# Editing a nanobody against a DUF1320 protein

The surface covered by this nanobody was a set of helices and a short loop on a DUF1320 domain-containing protein from Opitutaceae, with hydrophobic patches lying among charged side chains. None of the binders was made or tested, so every structure and outcome here is computed.

Target: MQWITLTAADLNDYLLAKQMEALRTKALAAGQADPFGPVAVDVVNKVRSYIASNTANRVSATPLAIPPELKIDTCYLIIAPMLGRLGIDLTKDQSEAVARAYSTLIGLRDKKLLVSMPDDPVEPDVQPESAPGFWGSDEKIPL

Starting nanobody: DVQLQASGGGSVQAGGSLRLSCVASQNIFGDAYAGWYRQVPGSQRERVALIFLNDIYYAGSVEGRFTISRDNAKNSIYLQMNNLKPEDSAVYYCRAIFRRDYWGQGTQVTVSS

Structure prediction before any mutation:
């Protein structure tokens, strides 16, 4: 499965029109740093760590890539702090979506959920010097 | 299944300080979207402070006077309120979004001139 890298435009489907306008107004201000990059790095790295905590999953070797099935959950986890920086509270629906995203992450950590295998999975970079046979492969990964 | 318990409210004179505490029944504040809100009767709840991952936000009316903090070992967030003004009088609520949207019971803050 091709894993994806999120952009600021990917958030638009999950924002109210007035929230999108507020984010654009901040981005247009002179000297204003775009908060998407730093916020997305923090959130996506957290999501990737939850995926990696289950050894039946593999993360993509592409930095900041996520499984497509986690796109919506990850977008809501990015939206929350971006709106917070502007003093804009989450709607009820957005708050519930954030809560569902946390439930998904907990399901990954608790080894109850699998994600699609990326096309470019990170392999172990250490060859066991005393181990026989094939290196770094899990030939029986439950799906 | 997570319960939030807010405490530390009371009456103080203008210019005084209070520290609010919110204790969670489970260790959630390291990951949760969490913060403090306040409400004056007849008004909507106002977000006062937010903490989420590495980000902290304050309402403009309290910036420089209030400080949110988190102690994950005690399953707690705090609101240190300094240089209190009569307009800070309200019921203060802690909130956390984790697996659900959790709200603590309110704690009354009253600031007299």
């Amino acid at each position: 499965m091709q894993w994806i890298t999120l952009t600021a435009a990917d958030l638009n489907d999950y924002l109210l029109a007035k929230q999108m306008e507020a984010l654009r107004t901040k981005a247009l201000a002179a000297g204003q740093a775009d908060p998407f990059g730093p916020v997305a790095v923090d959130v996506v790295n957290k999501v990737r760590s939850y995926i990696a905590s289950n050894t039946a999953n593999r993360v993509s070797a592409t930095p900041l890539a996520i499984p497509p099935e986690l796109k919506i959950d990850t977008c809501y986890l990015i939206i929350a702090p971006m709106l917070g920086r502007l003093g804009i509270d989450l709607t009820k629906d957005q708050s519930e979506a954030v809560a569902r995203a946390y439930s998904t992450l907990i399901g990954l950590r608790d080894k109850k959920l699998l994600v699609s295998m990326p096309d470019d999975p990170v392999e172990p970079d250490v060859q066991p010097e005393s181990a026989p046979g094939f290196w770094g492969s899990d030939e029986k990964i439950p799906l | 299944d997570v319960q939030l318990q807010a405490s530390g409210g009371g009456s103080v004179q203008a210019g005084g300080s209070l520290r609010l505490s919110c204790v969670a029944s489970q260790n959630i504040f390291g990951d949760a979207y969490a913060g403090w809100y306040r409400q004056v009767p007849g008004s909507q709840r106002e977000r006062v402070a937010l903490i989420f991952l590495n980000d902290i936000y304050y309402a403009g009316s309290v910036e420089g006077r209030f400080t949110i903090s988190r102690d994950n070992a005690k399953n707690s967030i705090y609101l240190q309120m300094n240089n209190l003004k009569p307009e800070d009088s309200a019921v203060y609520y802690c909130r956390a979004i984790f697996r659900r949207d959790y709200w603590g019971q309110g704690t009354q803050v009253t600031v007299s001139s």

Numbering runs sequentially along each chain, without an antibody scheme. Initially, the binder's CDR1 faced target K46, Y50, A80 and L90, while CDR2 reached D42, V43 and the stretch from P81 to G87. CDR3 lay along the target helix carrying S95 to I106, and framework residues met the loop around target D89.

Every edit was to the binder, and each candidate was built from and compared with the working design, the best one up to that point.

## N to S at position 54

With this CDR2 edit, predicted binding was about the same. Serine kept asparagine's hydrogen bond to target D42, suggesting that either small polar group could serve. The starting sequence remained the working design.

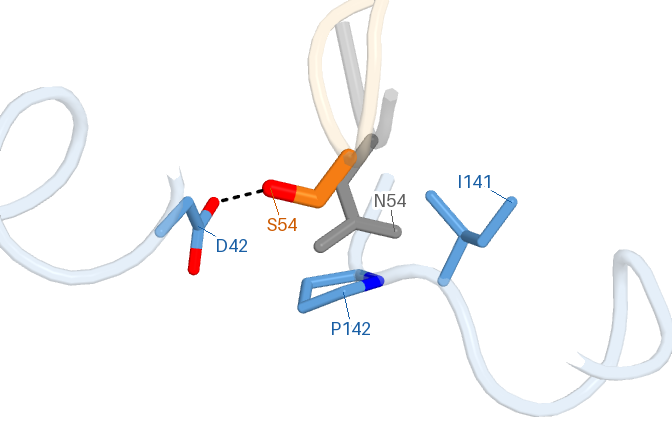
N to S at position 54 near target D42, I141 and P142, with the old side chain gray, the new one orange and target residues blue. In every panel, a dashed line is a polar contact in that particular model; the text goes by what most predictions agree on, which may be fewer bonds.

## Y to D at position 33, Y to W at position 57

This candidate was predicted to be a far worse binder and was dropped. Y33 in CDR1 had packed against target A80 and L90, and Y57 in CDR2 against G84, R85 and G87. No reliable pose emerged. A charge beside that hydrophobic patch was a plausible cost, though either edit could have been responsible.

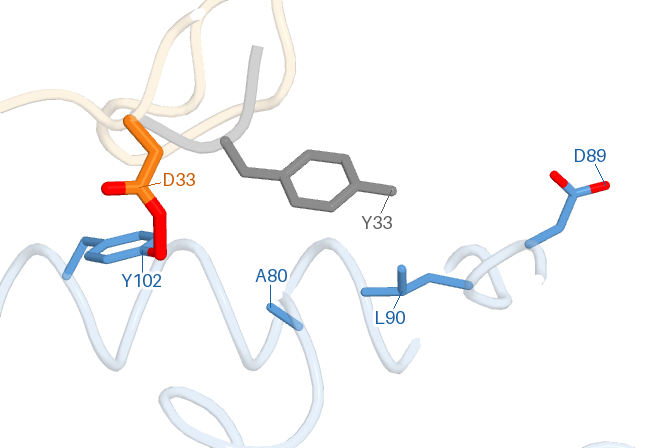
Y to D at position 33, with target A80, D89, L90 and Y102.

## Y to A at position 33

The computed verdict on alanine here was greatly reduced binding, and the model could not place the binder with confidence. This edit came alone, so the ring's coverage of target A80 and L90 probably mattered. Y33 stayed.

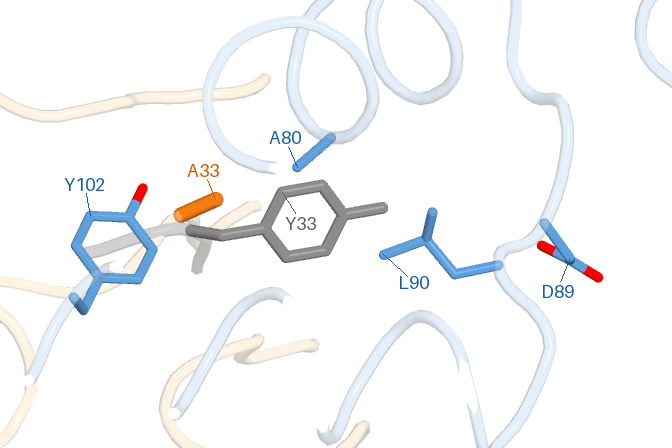
Y to A at position 33, with target A80, D89, L90 and Y102.

## Y to I at position 57, I to V at position 97

Binding after these edits was predicted to be weaker, and neither was kept. They removed the ring over target G84 and R85 and shortened a CDR3 side chain that had rested on target S95, V98 and A99. The pose was uncertain, leaving the cause unresolved.

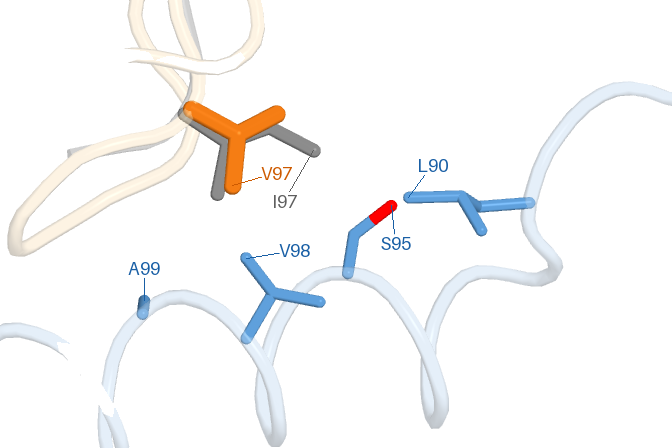
I to V at position 97, with target L90, S95, V98 and A99.

## F to W at position 98

Carrying tryptophan here, the binder was greatly improved in predicted binding and became the working design. Both rings packed against target Y102 and I106. With the partners unchanged, the likely explanation was that the broader indole covered this hydrophobic patch more fully.

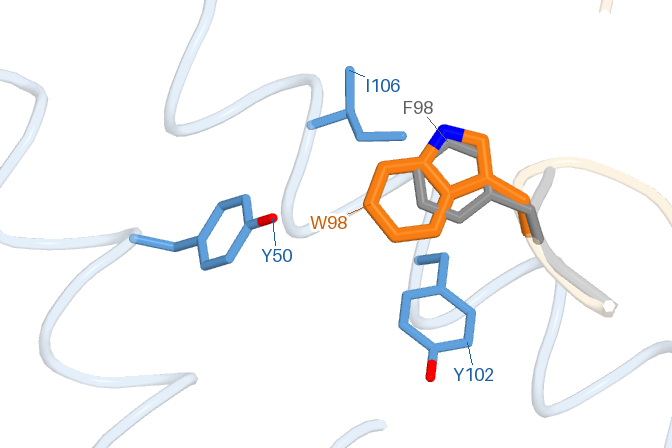
F to W at position 98, with target Y50, Y102 and I106.

## I to A at position 97

With alanine here, the binder was expected to bind far less readily, and no dependable pose was found. A methyl group probably could not fill the space isoleucine had occupied against target S95, V98 and A99. I97 was retained.

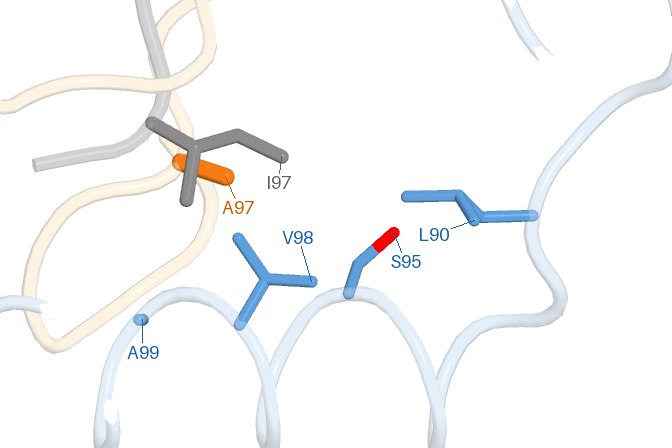
I to A at position 97, with target L90, S95, V98 and A99.

## N to T at position 54, D to S at position 55, W to F at position 98

Taking on these edits brought a predicted loss of binding, so they were discarded. T54 preserved the hydrogen bond to target D42. S55 removed a like charge near D42 but gave up the salt bridge to target R85, only grazing V39. F98 still met target Y102 and I106, though it reversed the earlier favorable edit and probably contributed.

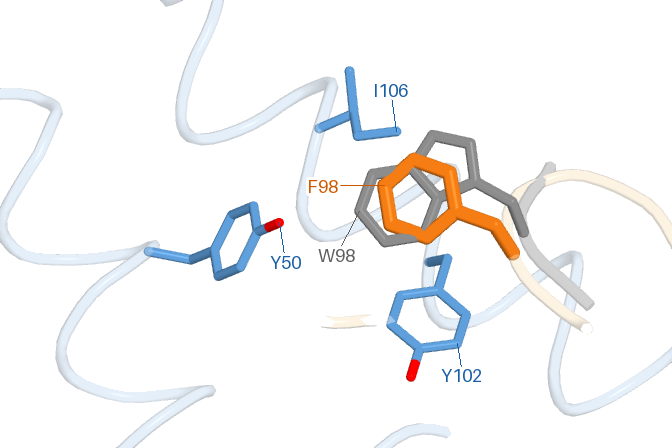
W to F at position 98, with target Y50, Y102 and I106.

## D to N at position 31, F to L at position 52, N to W at position 54

This variant was modelled as a far worse binder, with no trustworthy pose, and was set aside. D31 in CDR1 had formed a salt bridge to target K46 and hydrogen bonds to Y50 and Y102. F52 in CDR2 had covered target V43 and P81, and N54 had bonded to D42. The lost charge, lost ring and added bulk could each have hurt.

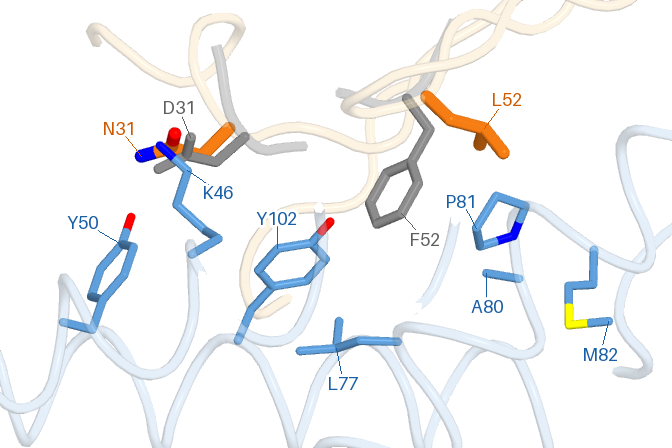
D to N at position 31 and F to L at position 52, laid onto the earlier pose near target K46, Y50, P81 and Y102.

## D to W at position 31, F to L at position 52, R to L at position 95

The prediction for this combination was sharply reduced binding, and it was not kept. Its placement was unreliable, so new contacts were unknown. Tryptophan could not supply D31's charge beside target K46, L52 lacked the ring over P81, and L95 in CDR3 could not reproduce arginine's side-chain hydrogen bond to target S95.

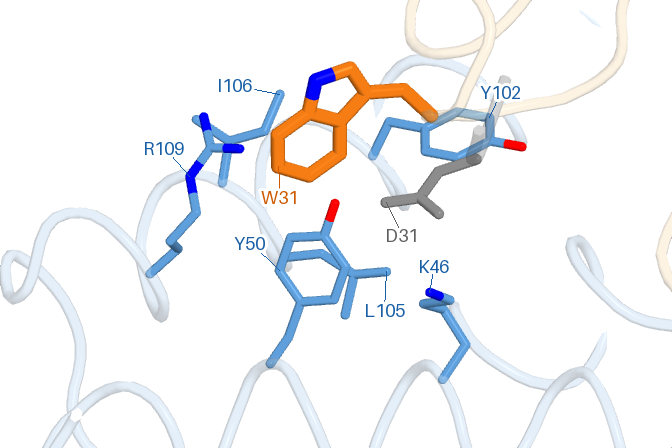
D to W at position 31, laid onto the earlier pose near target K46, Y50, Y102 and R109.

## R to A at position 99

Predicted binding after this CDR3 edit was stronger, and it entered the working design. Arginine had packed against target I106, whereas alanine only brushed target A99, Y102, S103 and I106. The contacts did not explain the gain, though a long, charged side chain may have been costly beside a hydrophobic patch.

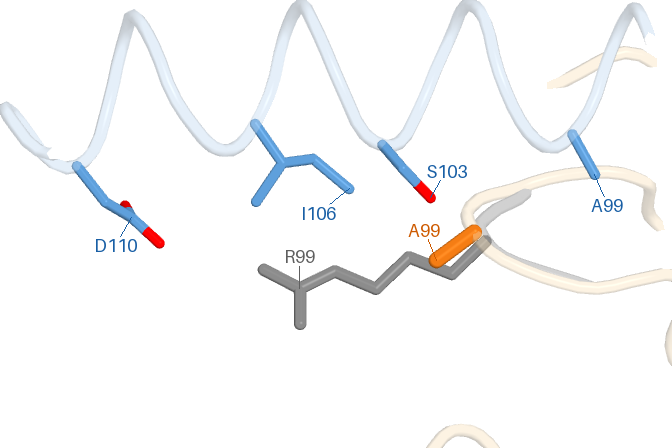
R to A at position 99, with target A99, S103, I106 and D110.

## D to N at position 101

Carrying this CDR3 edit, the binder was essentially unchanged in computed binding, and the working design stood. Aspartate had only skimmed target S95, and asparagine skimmed S95, E96 and A99. Charge seemed to matter little at this edge.

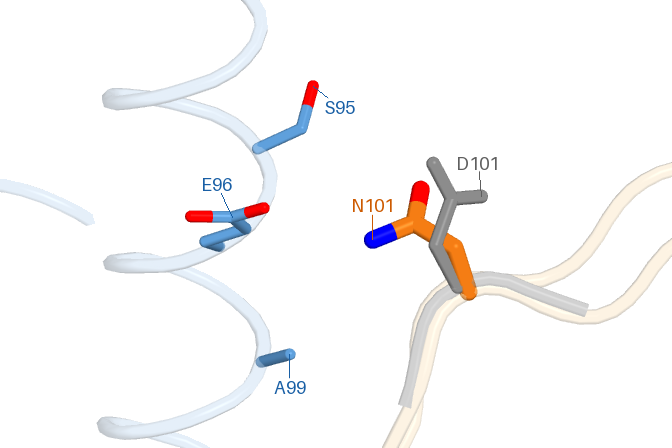
D to N at position 101, with target S95, E96 and A99.

## L to F at position 53, N to T at position 54, W to Y at position 98

With these edits the binder was predicted to bind less readily, and they were dropped. F53 kept leucine's packing against target D42, V43 and K46, and T54 still bonded to D42. Y98 stayed on target Y102 and I106 and added a hydrogen bond to Y50. Losing the indole may have outweighed that bond, but no edit was isolated.

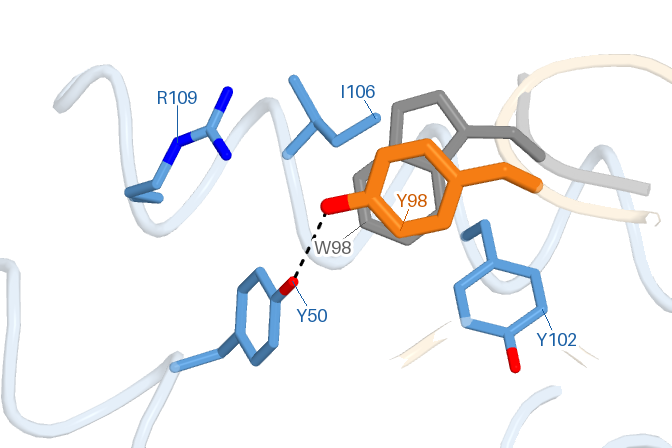
W to Y at position 98, with target Y50, Y102, I106 and R109.

## I to Y at position 97

Tyrosine here resulted in a predicted loss of binding, so isoleucine stayed. The ring met target V98 and Y102 but left S95 and A99. CDR1 gained backbone hydrogen bonds to target K46 and R109, while binder Y33 lost its packing on A80 and L90. The extra bulk apparently shifted the binder.

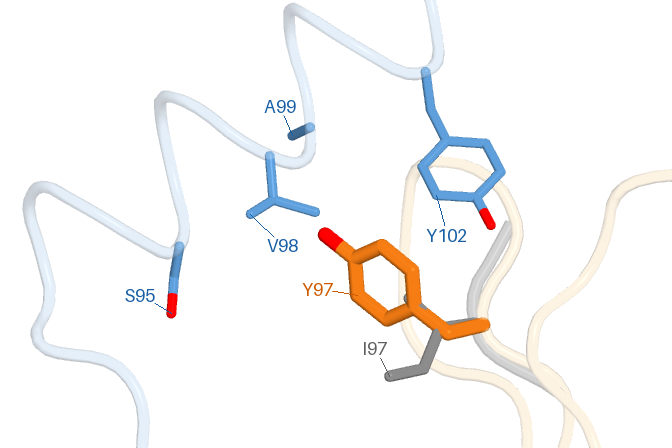
I to Y at position 97 near target S95, V98, A99 and Y102, with the old binder laid onto the new pose.

## N to R at position 54, Y to N at position 57

This candidate was a better binder in the prediction and became the working design. R54 replaced a hydrogen bond with a salt bridge to target D42, while N57 kept tyrosine's packing on target G84 and R85. The gain came despite lost framework bonds to target I88 and D89. The new charge pair was a plausible reason, but the edits were not separated.

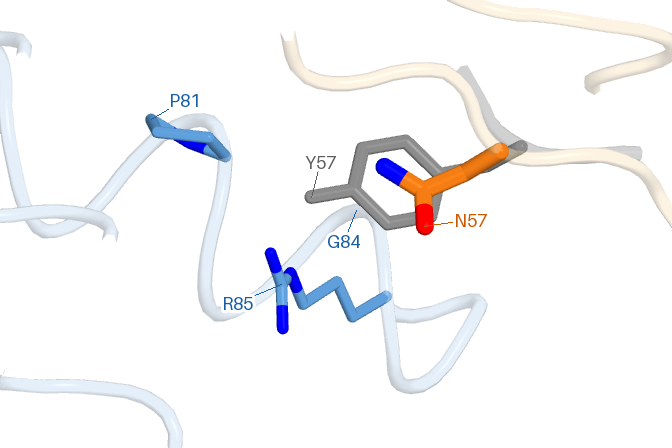
Y to N at position 57, with target P81, G84 and R85.

## D to P at position 31

The verdict on proline was a large drop in predicted binding, and D31 stayed. The backbone hydrogen bond to target Y102 survived and packing on L143 appeared, but the salt bridge to K46 and hydrogen bond to Y50 vanished. Those bonds probably mattered, although proline's rigidity could also have strained CDR1.

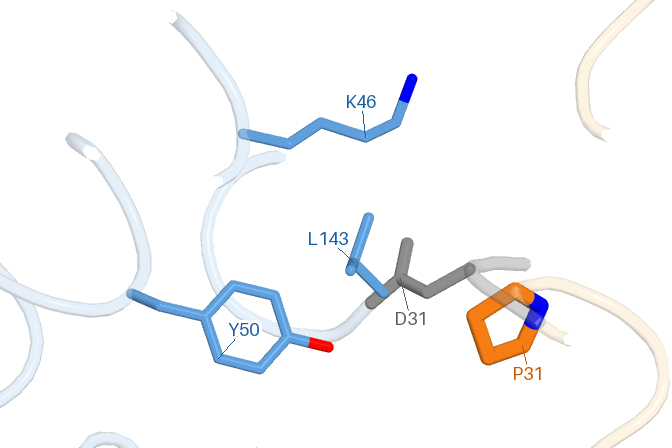
D to P at position 31, with target K46, Y50 and L143.

## A to S at position 32, I to V at position 97

Computed binding after this pair was far weaker, and neither edit was adopted. Like alanine, S32 in CDR1 hardly reached target Y102. V97 kept target V98 and A99 but lost S95, and binder Y33 lost a backbone hydrogen bond to Y102. These modest differences did not fully explain so large a drop.

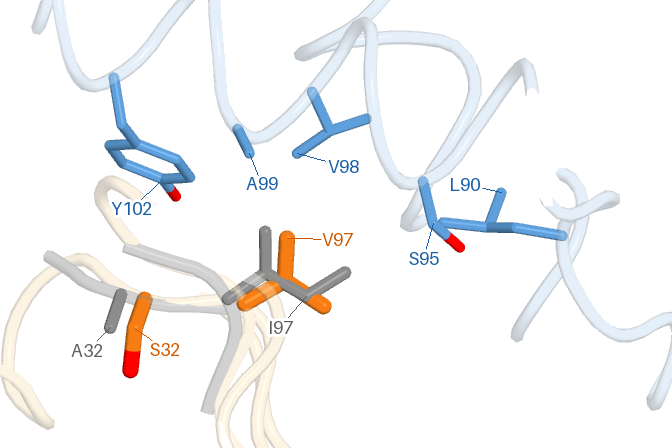
I to V at position 97 and A to S at position 32, with target S95, V98, A99 and Y102.

## Y to W at position 33, L to Q at position 53, R to N at position 95

Carrying these edits, the binder was severely impaired in predicted binding, and the working design was kept. They enlarged the ring at target A80 and L90, made the residue against V43 polar, and shortened the one bonded to target S95. Without a credible pose, the loss could not be assigned.

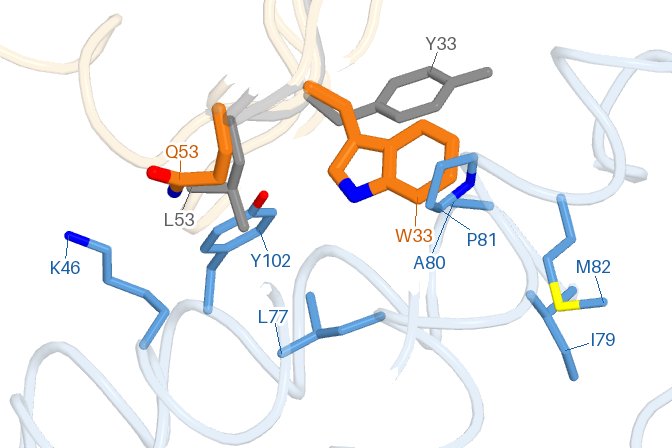
Y to W at position 33 and L to Q at position 53, laid onto the earlier pose near target K46, A80, P81 and Y102.

## G to A at position 30, F to H at position 52, D to Y at position 55

With these edits the binder was expected to bind more readily, and all were carried forward. Position 30 made no steady contact either way. H52 kept target P81, traded V43 for A80 and hydrogen-bonded to Y102. Y55 gave up the salt bridge to target R85 but kept its packing on P81 and R85, adding V39 and a hydrogen bond to D42. Framework R47 regained a salt bridge to target D89. Rings that both packed and bonded seemed to suit this mixed surface, though credit could not be divided.

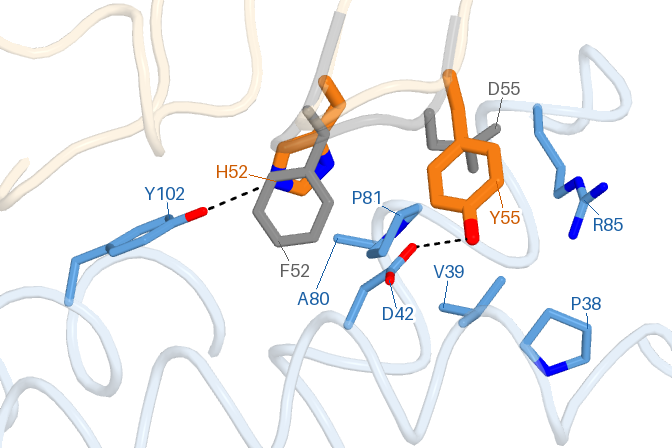
D to Y at position 55 and F to H at position 52, with target V39, D42, A80, P81, R85 and Y102.

## The overall best design

That last candidate was the best, predicted to bind far better than the start and with a confidently modelled interface. Its new residues were A30, H52, R54, Y55, N57, W98 and A99.

Final nanobody: DVQLQASGGGSVQAGGSLRLSCVASQNIFADAYAGWYRQVPGSQRERVALIHLRYINYAGSVEGRFTISRDNAKNSIYLQMNNLKPEDSAVYYCRAIWARDYWGQGTQVTVSS

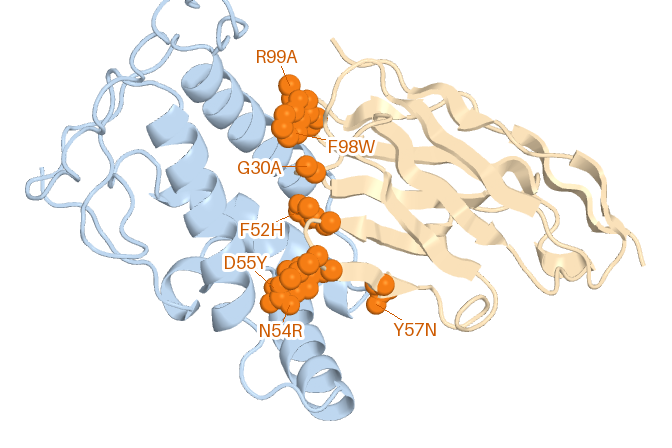
The final complex, with the target pale blue, the binder pale orange and side chains that differ from the start as orange spheres.

## What this target wants from a binder

The predictions favored tryptophan at binder position 98 over target Y102 and I106, with a small neighbor at 99. Position 97 preferred isoleucine against target S95, V98 and A99. In CDR1, they favored tyrosine at 33 over target A80 and L90, and aspartate at 31 beside target K46 and Y50.

In CDR2, the evidence came from combined edits. It favored arginine at 54 opposite target D42, rings able to hydrogen-bond at 52 and 55 around P81, and asparagine at 57 beside R85. Binder R47 and R95 supplied polar links to target D89 and S95, though neither was probed alone.

The clearest things to avoid, according to the predictions, were stripping the ring from 33, putting proline at 31, and moving to a much smaller or bulkier side chain at 97.